Designing a nanobody against ubiquitin like domain containing CTD phosphatase 1

Let us begin with the surface this nanobody covers: an exposed strand, a neighbouring helix with hydrophobic side chains, and an acidic stretch toward the end of the chain. They belong to our target, ubiquitin like domain containing CTD phosphatase 1. All the structures and outcomes here are computed, and none comes from an experiment.

The target sequence is: MALPIIVKWGGQEYSVTTLSEDDTVLDLKQFLKTLTGVLPERQKLLGLKVKGKPAENDVKLGALKLKPNTKIMMMGTREESLEDVLGPPPDNDDVVNDFDIEKFFLQH

The starting nanobody, numbered sequentially along its chain, is: QVKLEESGGGSVQTGGSLRLTCAASGRTSSIEAMGWFRQAPGKEREFVSGILWKAGATGYADSVKGRFTISRDNAKNTVDLQMNSLKPEDTAIYYCAAATRLPGLAERSSYTYWGQGTQVTVSS

Co-folded model of the target and the binder:
């Protein structure tokens, strides 16, 4: 079951709707990386606790007992490396080609 | 390439509503996210709202949260921005944009393809 989790960071508000109670805190942090560009190890998610201790990355989201639409503050800074933020550049970004039919036939 | 076509702009009174639609065509399989940006005269283009294409997670600038809603239709390759409770400060040219790689839903540099823009004017 998807849990709508709202995360505030950087003057923006993000709605995470694709995670379930079986996903982990690390899964949340990986998803927040896609939204914000902040690496999981640089993220601090304020108020996520289990038994009075900050939740470790392997804790399931269901164990946090979050109410629907709970707002979580994230602290963290992005790395300024383009590869860390944008991912690897395409091999040939001047050429738009999903499939090269000549190369395919030569290979097979 | 990806082509983006915006529609739905116009003029409304303060407190009114508009719905913007952006239709994507071409190599849409490469799209990772779609977003709306806006630019008022004399200002830089700023993030309004975005949505992850596959996962459906959303982001909103603090200035529009609770008033604007982004949604998408994967089958039609469209994204909509429902704008409610409009204010004069929302007056701007609104641009649809598509990102082919992540991260950074609110980062202008993540967006490779841009629409032509549609004017939204909110009169007091």
């Amino acid at each position: 079951m998807a849990l709508p989790i709202i995360v505030k960071w950087g003057g923006q508000e993000y709605s995470v709707t694709t995670l379930s109670e079986d996903d982990t805190v690390l899964d949340l942090k990986q998803f927040l990386k896609t939204l914000t560009g902040v690496l999981p190890e640089r993220q601090k998610l304020l108020g996520l606790k289990v038994k009075g201790k900050p939740a470790e990355n392997d804790v399931k989201l269901g164990a946090l007992k979050l109410k629907p639409n709970t707002k979580i503050m994230m602290m963290g800074t992005r790395e300024e490396s383009l590869e860390d933020v944008l991912g690897p550049p395409p091999d040939n970004d001047d050429v738009v080609n999903d499939f090269d039919i000549e190369k395919f036939f030569l290979q097979h | 390439q990806v082509k983006l076509e915006e529609s739905g702009g116009g003029s409304v009174q303060t407190g009114g509503s508009l719905r913007l639609t952006c239709a994507a065509s071409g190599r849409t399989s490469s799209i990772e996210a779609m977003g709306w940006f806006r630019q008022a005269p004399g200002k830089e283009r700023e993030f309004v709202s975005g949505i992850l294409w596959k996962a459906g997670a959303t982001g909103y600038a603090d200035s529009v949260k609770g008033r604007f809603t982004i949604s998408r239709d994967n089958a039609k390759n469209t994204v909509d921005l429902q704008m409610n409770s409009l204010k004069p400060e929302d007056t701007a040219i609104y641009y649809c944009a598509a990102a082919t790689r992540l991260p950074g839903l609110a980062e202008r540099s993540s967006y490779t393809y841009w629409g032509q823009g549609t004017q939204v004017t909110v009169s007091s």

At the outset, the binder's Thr58, Tyr60 and Asp62 make backbone hydrogen bonds with the target's Ser15, Glu13 and Gly11. CDR2 rests against the target's Phe31 and Leu35, while CDR3 reaches across Thr34, Leu35 and Tyr14. Every substitution is in the binder, and each variant is built on the running best and compared with it.

We start with Pro103→Arg in CDR3, for which the computed result is tighter binding. Proline lay against the target's Lys33, Thr34, Gly37, Val85 and Leu86. Arginine instead forms a salt bridge with the target's Glu83, and the pose shifts. The binder's Arg27 and Tyr113 pick up the target's Asp93 and Asp91, while its Arg101 and Gly104 let go of Leu86 and Thr34. A positive charge plausibly suits this acidic stretch, though the wider rearrangement may matter too. We keep Arg103.

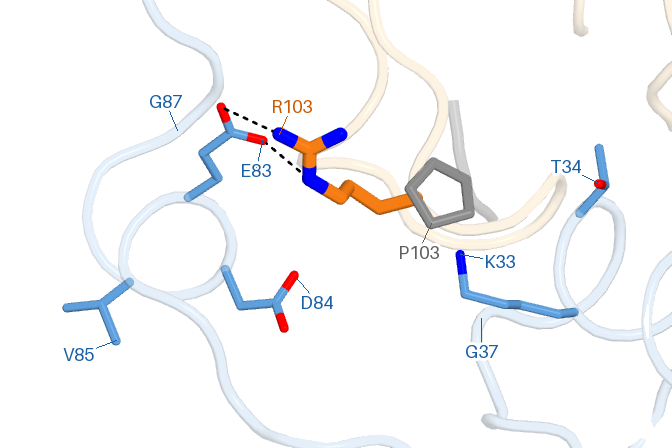
Pro103→Arg near the target's Thr34, Glu83 and Asp84, with the old side chain gray, the new one orange and target residues blue. Here and below, any dashes link polar atoms that lie close in one sampled model; the text follows the consensus of the predictions, so the two can differ.

Leu105→Phe, also in CDR3, is predicted to disfavor binding strongly. Leucine nestles against the target's Tyr14 and Leu35, and its backbone hydrogen bonds to Leu35. With phenylalanine, no reliable pose emerges. Both residues are hydrophobic, so the likely trouble is shape: a rigid ring may not fit between strand and helix. Leucine stays.

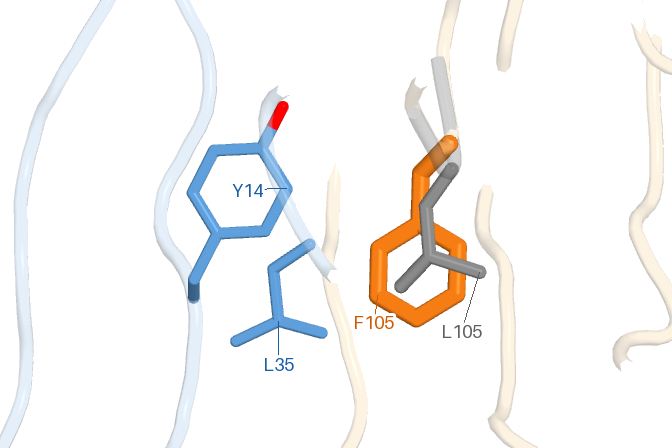
Leu105→Phe laid onto the earlier pose, beside the target's Tyr14 and Leu35.

In CDR2, the Ala57→Gly variant is predicted to perform on par with the running best. Alanine sat against the target's Phe31 and Leu35, which glycine only grazes. The binder's Gly56 gains a backbone hydrogen bond to the target's Thr17, and Arg103 loses its salt bridge. The methyl group seems dispensable, but with no gain we retain alanine.

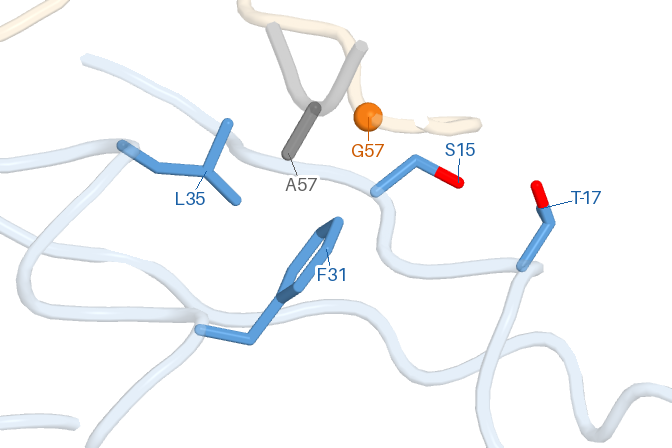
Ala57→Gly with the target's Ser15, Thr17, Phe31 and Leu35.

For Ala57→Leu, the computation gives much weaker binding. The complex cannot be placed with confidence, even though the target's Phe31 and Leu35 would be natural partners for leucine. We can infer that there is room for a methyl group here and little more, and we keep alanine.

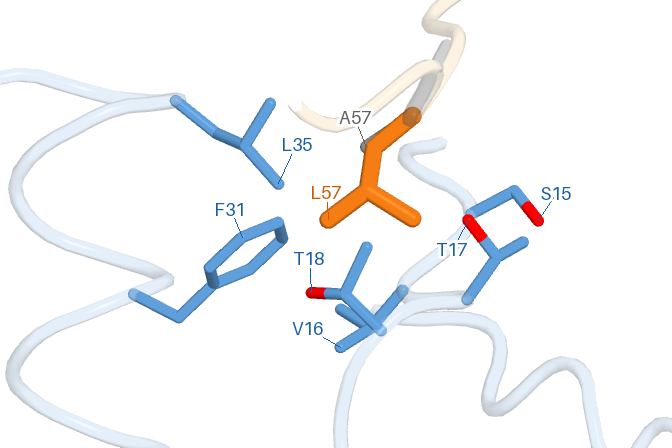
Ala57→Leu laid onto the earlier pose, among the target's Val16, Thr17, Phe31 and Leu35.

Nearby, Ala55→Leu has a neutral influence on predicted binding. Alanine touched the target's Phe31, and leucine reaches both Phe31 and Thr18. Meanwhile, the binder's Arg27 loses its salt bridge to Asp93. This position evidently has space for a larger side chain, but filling it brings no net benefit, so the running best stands.

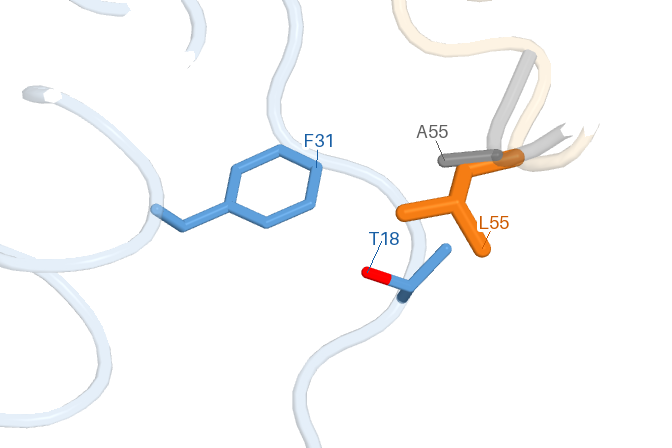
Ala55→Leu beside the target's Thr18 and Phe31.

Now take Lys54→Arg, Ala55→Leu and Ala57→Gly together, a variant predicted to outperform the running best. Position 54 has no lasting target contact with either side chain. Leu55 stays on the target's Phe31 and adds a backbone hydrogen bond to Thr17, while Gly57 only brushes the surface. The binder's Asp62 also escapes a like-charge approach to the target's Glu13. The loop may settle better as a whole, but we cannot credit one substitution: two were neutral alone, and Arg54 is not tested separately. All three go forward.

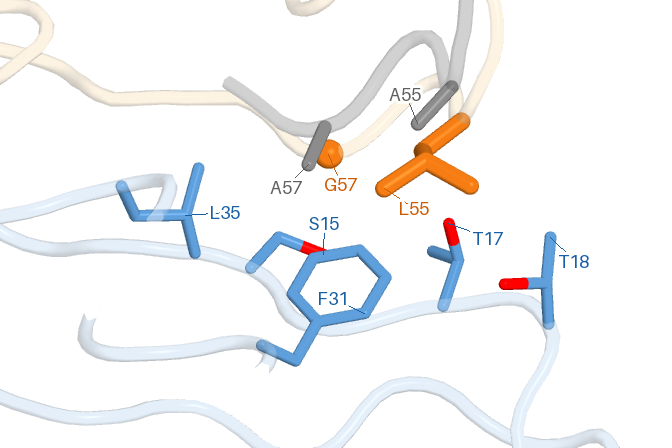
Ala55→Leu and Ala57→Gly with the target's Thr17, Thr18, Phe31 and Leu35.

Back in CDR3, computed binding is essentially unaltered by Glu107→Asp. Glutamate formed a salt bridge with the target's Arg78, which the shorter aspartate scarcely reaches. The binder's Arg103 also trades its salt bridge with Glu83 for a backbone hydrogen bond with Gly37. Individual charge pairs here therefore look negotiable. We stay with glutamate.

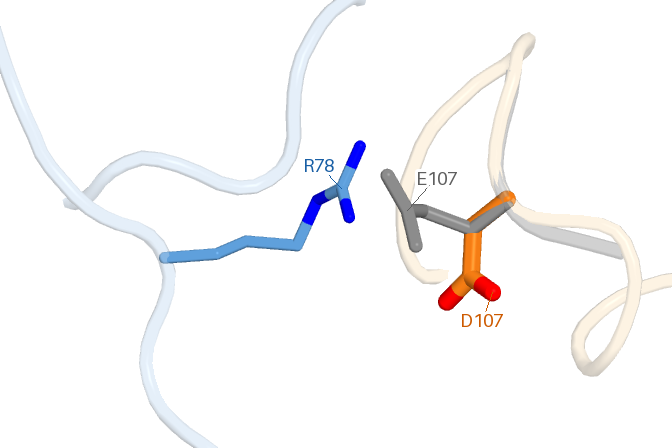
Glu107→Asp beside the target's Arg78, with the old binder laid onto the new pose.

Gly57→Arg in CDR2 is expected to work heavily against binding. Glycine lay lightly against the target's Ser15, Thr17, Phe31 and Leu35, and arginine leaves no dependable pose. As with leucine, crowding is the probable cause, perhaps compounded by putting a charge against hydrophobic residues. Glycine remains.

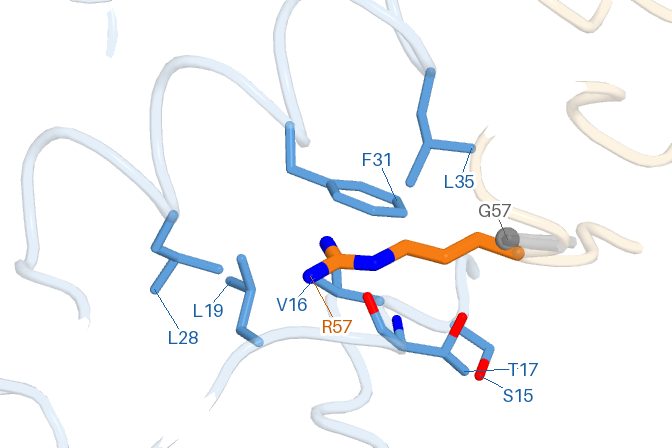
Gly57→Arg laid onto the earlier pose, among the target's Val16, Leu19, Phe31 and Leu35.

The variant combining Gly56→Leu, Gly57→Arg and Leu105→Ala is predicted to fare far worse than the running best. Again, no trustworthy pose is found. The glycines lay close to the target's Thr17, and Leu105 supplied packing against Tyr14 and Leu35. Since Arg57 alone has the same effect, we learn little about the other two substitutions. None is kept.

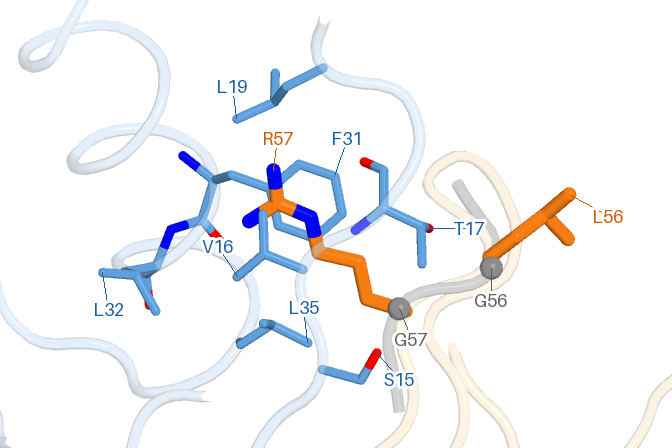
Gly56→Leu and Gly57→Arg laid onto the earlier pose, near the target's Thr17, Phe31 and Leu35.

With Arg103→Pro, Glu107→Asp and Tyr111→Thr, all in CDR3, computed binding is much weaker. No convincing pose survives. In the running best, Arg103 engages the target's Ser81, Glu83 and Asp84, Glu107 pairs with Arg78, and Tyr111 has no consistent target contact. Losing arginine is a reasonable suspect, and Asp107 was tolerated alone. Yet the starting design held a pose with proline, so Tyr111, perhaps through supporting the loop, or the combination may matter. We discard the set.

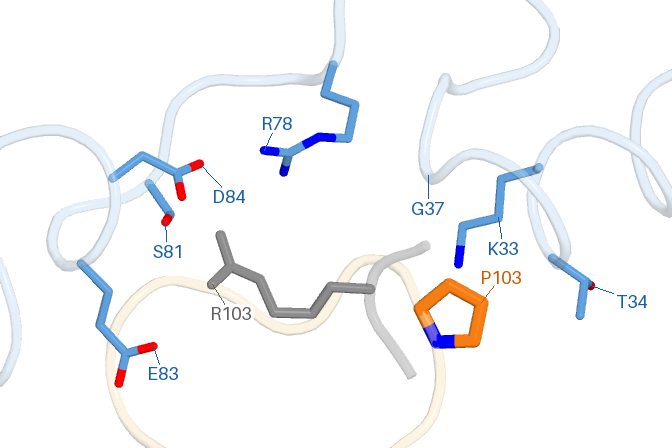
Arg103→Pro laid onto the earlier pose, near the target's Thr34, Ser81, Glu83 and Asp84.

Gly59→Tyr in CDR2 sharply disfavors binding in the prediction. Glycine skims the target's Glu13 and Tyr14, and with tyrosine the binder has no well-defined placement. Its neighbours at 58 and 60 both bond to the target's backbone, so a bulky ring between them could force the strands apart. We keep glycine.

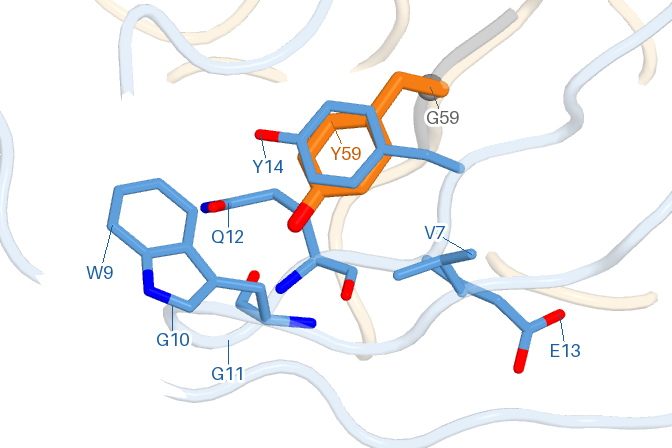
Gly59→Tyr laid onto the earlier pose, by the target's Trp9, Gln12, Glu13 and Tyr14.

One position back, the Thr58→Tyr variant is predicted to do better than the running best. The backbone hydrogen bond with the target's Ser15 persists, and the ring now lies against Ser15 and Thr17. Backbone bonding to Thr17 passes from the binder's Leu55 to Gly56. Successive side chains along a strand point in opposite directions, which may explain why tyrosine can add packing at 58 when it does not fit at 59. Tyr58 is carried forward.

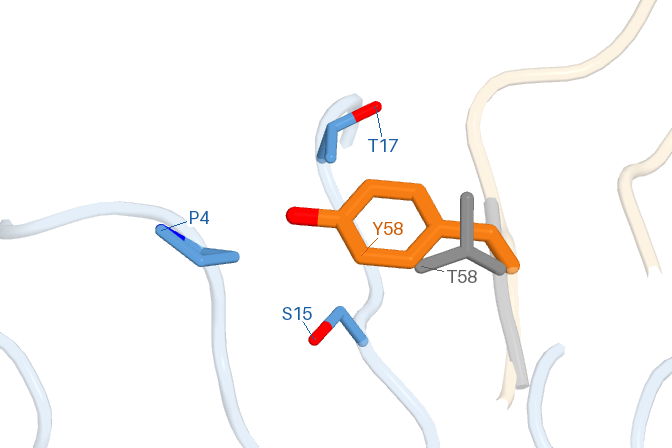
Thr58→Tyr with the target's Pro4, Ser15 and Thr17, the old binder laid onto the new pose.

For Leu105→Ile, we compute about the same binding. Isoleucine preserves the packing against the target's Tyr14 and Leu35, along with the backbone bond to Leu35. The hydrogen bonds of CDR2 reshuffle, and the binder's Leu102 comes off the target's Thr34. Set beside phenylalanine, this suggests a site suited to a medium-sized aliphatic side chain. We retain leucine.

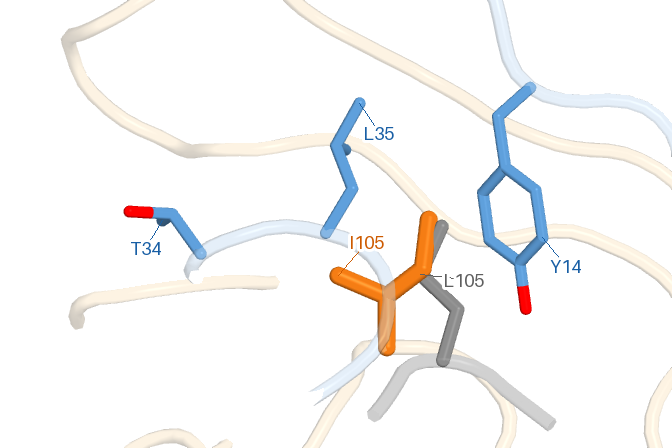
Leu105→Ile with the target's Tyr14, Thr34 and Leu35.

Together, Gly56→Lys, Ser109→Asn and Tyr113→Phe are predicted to disfavor binding greatly. Lys56 touches the target's Thr18 but lacks glycine's backbone bonds to Thr17, and the binder's Tyr58 and Leu102 lose their packing on Thr17 and Thr34. Asn109 keeps the hydrogen bond that serine made to the target's Asp84. Phe113, having no hydroxyl, drops the bond to Asp91, although the binder's Gln1 gains one there. Either the disturbed CDR2 or the missing hydroxyl could contribute, and we cannot separate them. None goes forward.

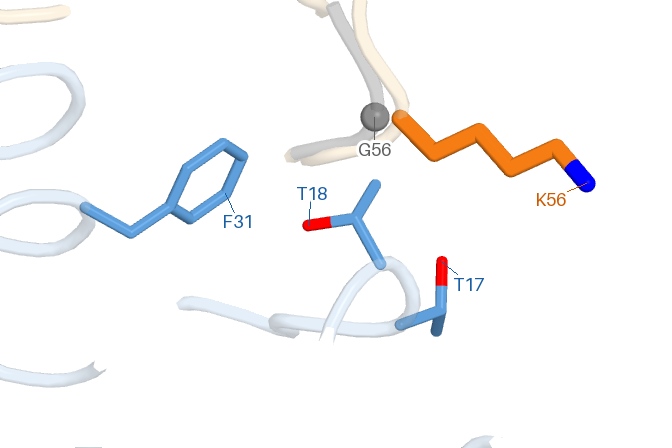
Gly56→Lys near the target's Thr17, Thr18 and Phe31.

On its own, the Ser109→Leu variant in CDR3 is expected to perform far below the running best. Serine donated a hydrogen bond to the target's Asp84, and leucine yields no credible pose. A larger, nonpolar side chain probably sits badly against this acidic surface. Serine stays.

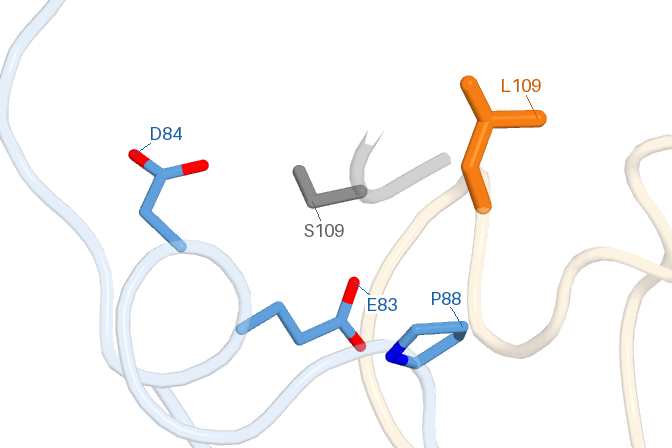
Ser109→Leu laid onto the earlier pose, near the target's Glu83, Asp84 and Pro88.

Computed binding is little changed by Tyr58→Phe. Phenylalanine keeps the backbone bond to the target's Ser15 and the packing on Ser15 and Thr17, suggesting that the ring matters more than the hydroxyl. Elsewhere, the binder's Arg27 and Ser109 lose their links to the target's Asp93 and Asp84 at no evident cost. That hints that Leu109 did more than remove a hydrogen bond. We keep tyrosine.

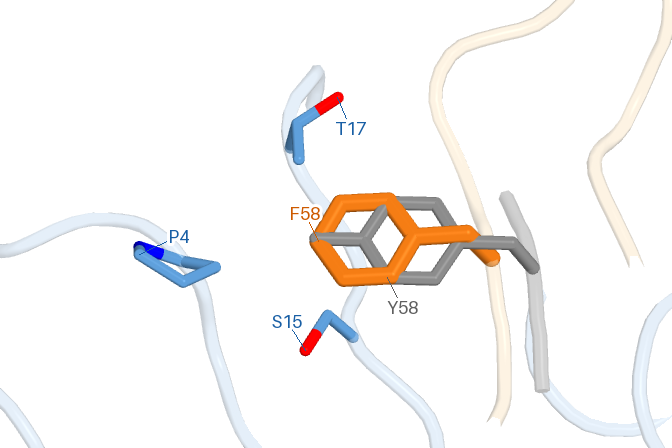
Tyr58→Phe with the target's Pro4, Ser15 and Thr17.

The overall best design thus carries Lys54→Arg, Ala55→Leu, Ala57→Gly, Thr58→Tyr and Pro103→Arg. It is predicted to bind far better than the starting nanobody, with a confidently modelled interface.

Its sequence is: QVKLEESGGGSVQTGGSLRLTCAASGRTSSIEAMGWFRQAPGKEREFVSGILWRLGGYGYADSVKGRFTISRDNAKNTVDLQMNSLKPEDTAIYYCAAATRLRGLAERSSYTYWGQGTQVTVSS

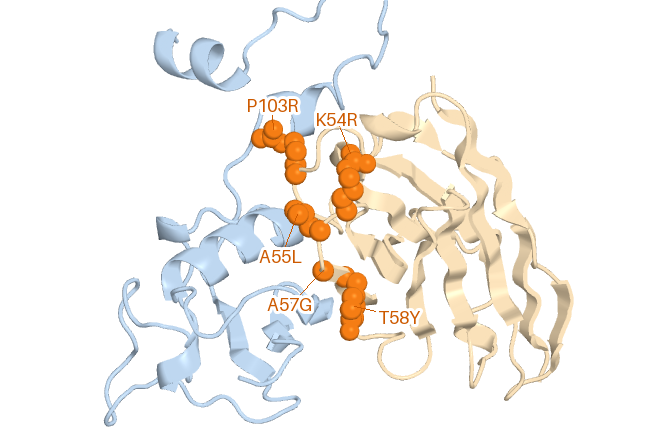
The whole final complex, with the target pale blue, the binder pale orange and side chains that differ from the start as orange spheres.

So what does this target want from a binder? Along its exposed strand, the predictions favor close backbone pairing through binder positions 56, 58, 60 and 62, with an aromatic ring at 58 over the target's Ser15 and Thr17. They favor glycine at 59 and glycine or alanine at 57. Glycine is also the cautious choice at 56, where replacements were tested only in combination.

Against the target's helix, the modelled interface rests on aliphatic side chains: the binder's Leu52 and Leu55 on Phe31, and leucine or isoleucine at 105 between the target's Tyr14 and Leu35. Along the acidic stretch, the predictions favor arginine at 103, facing the target's Glu83, and a small polar residue such as serine at 109. Individual salt bridges can come and go with little computed effect. What the predictions tell us to avoid is bulk at 57 or 59, phenylalanine at 105, and leucine at 109, beside the target's Asp84.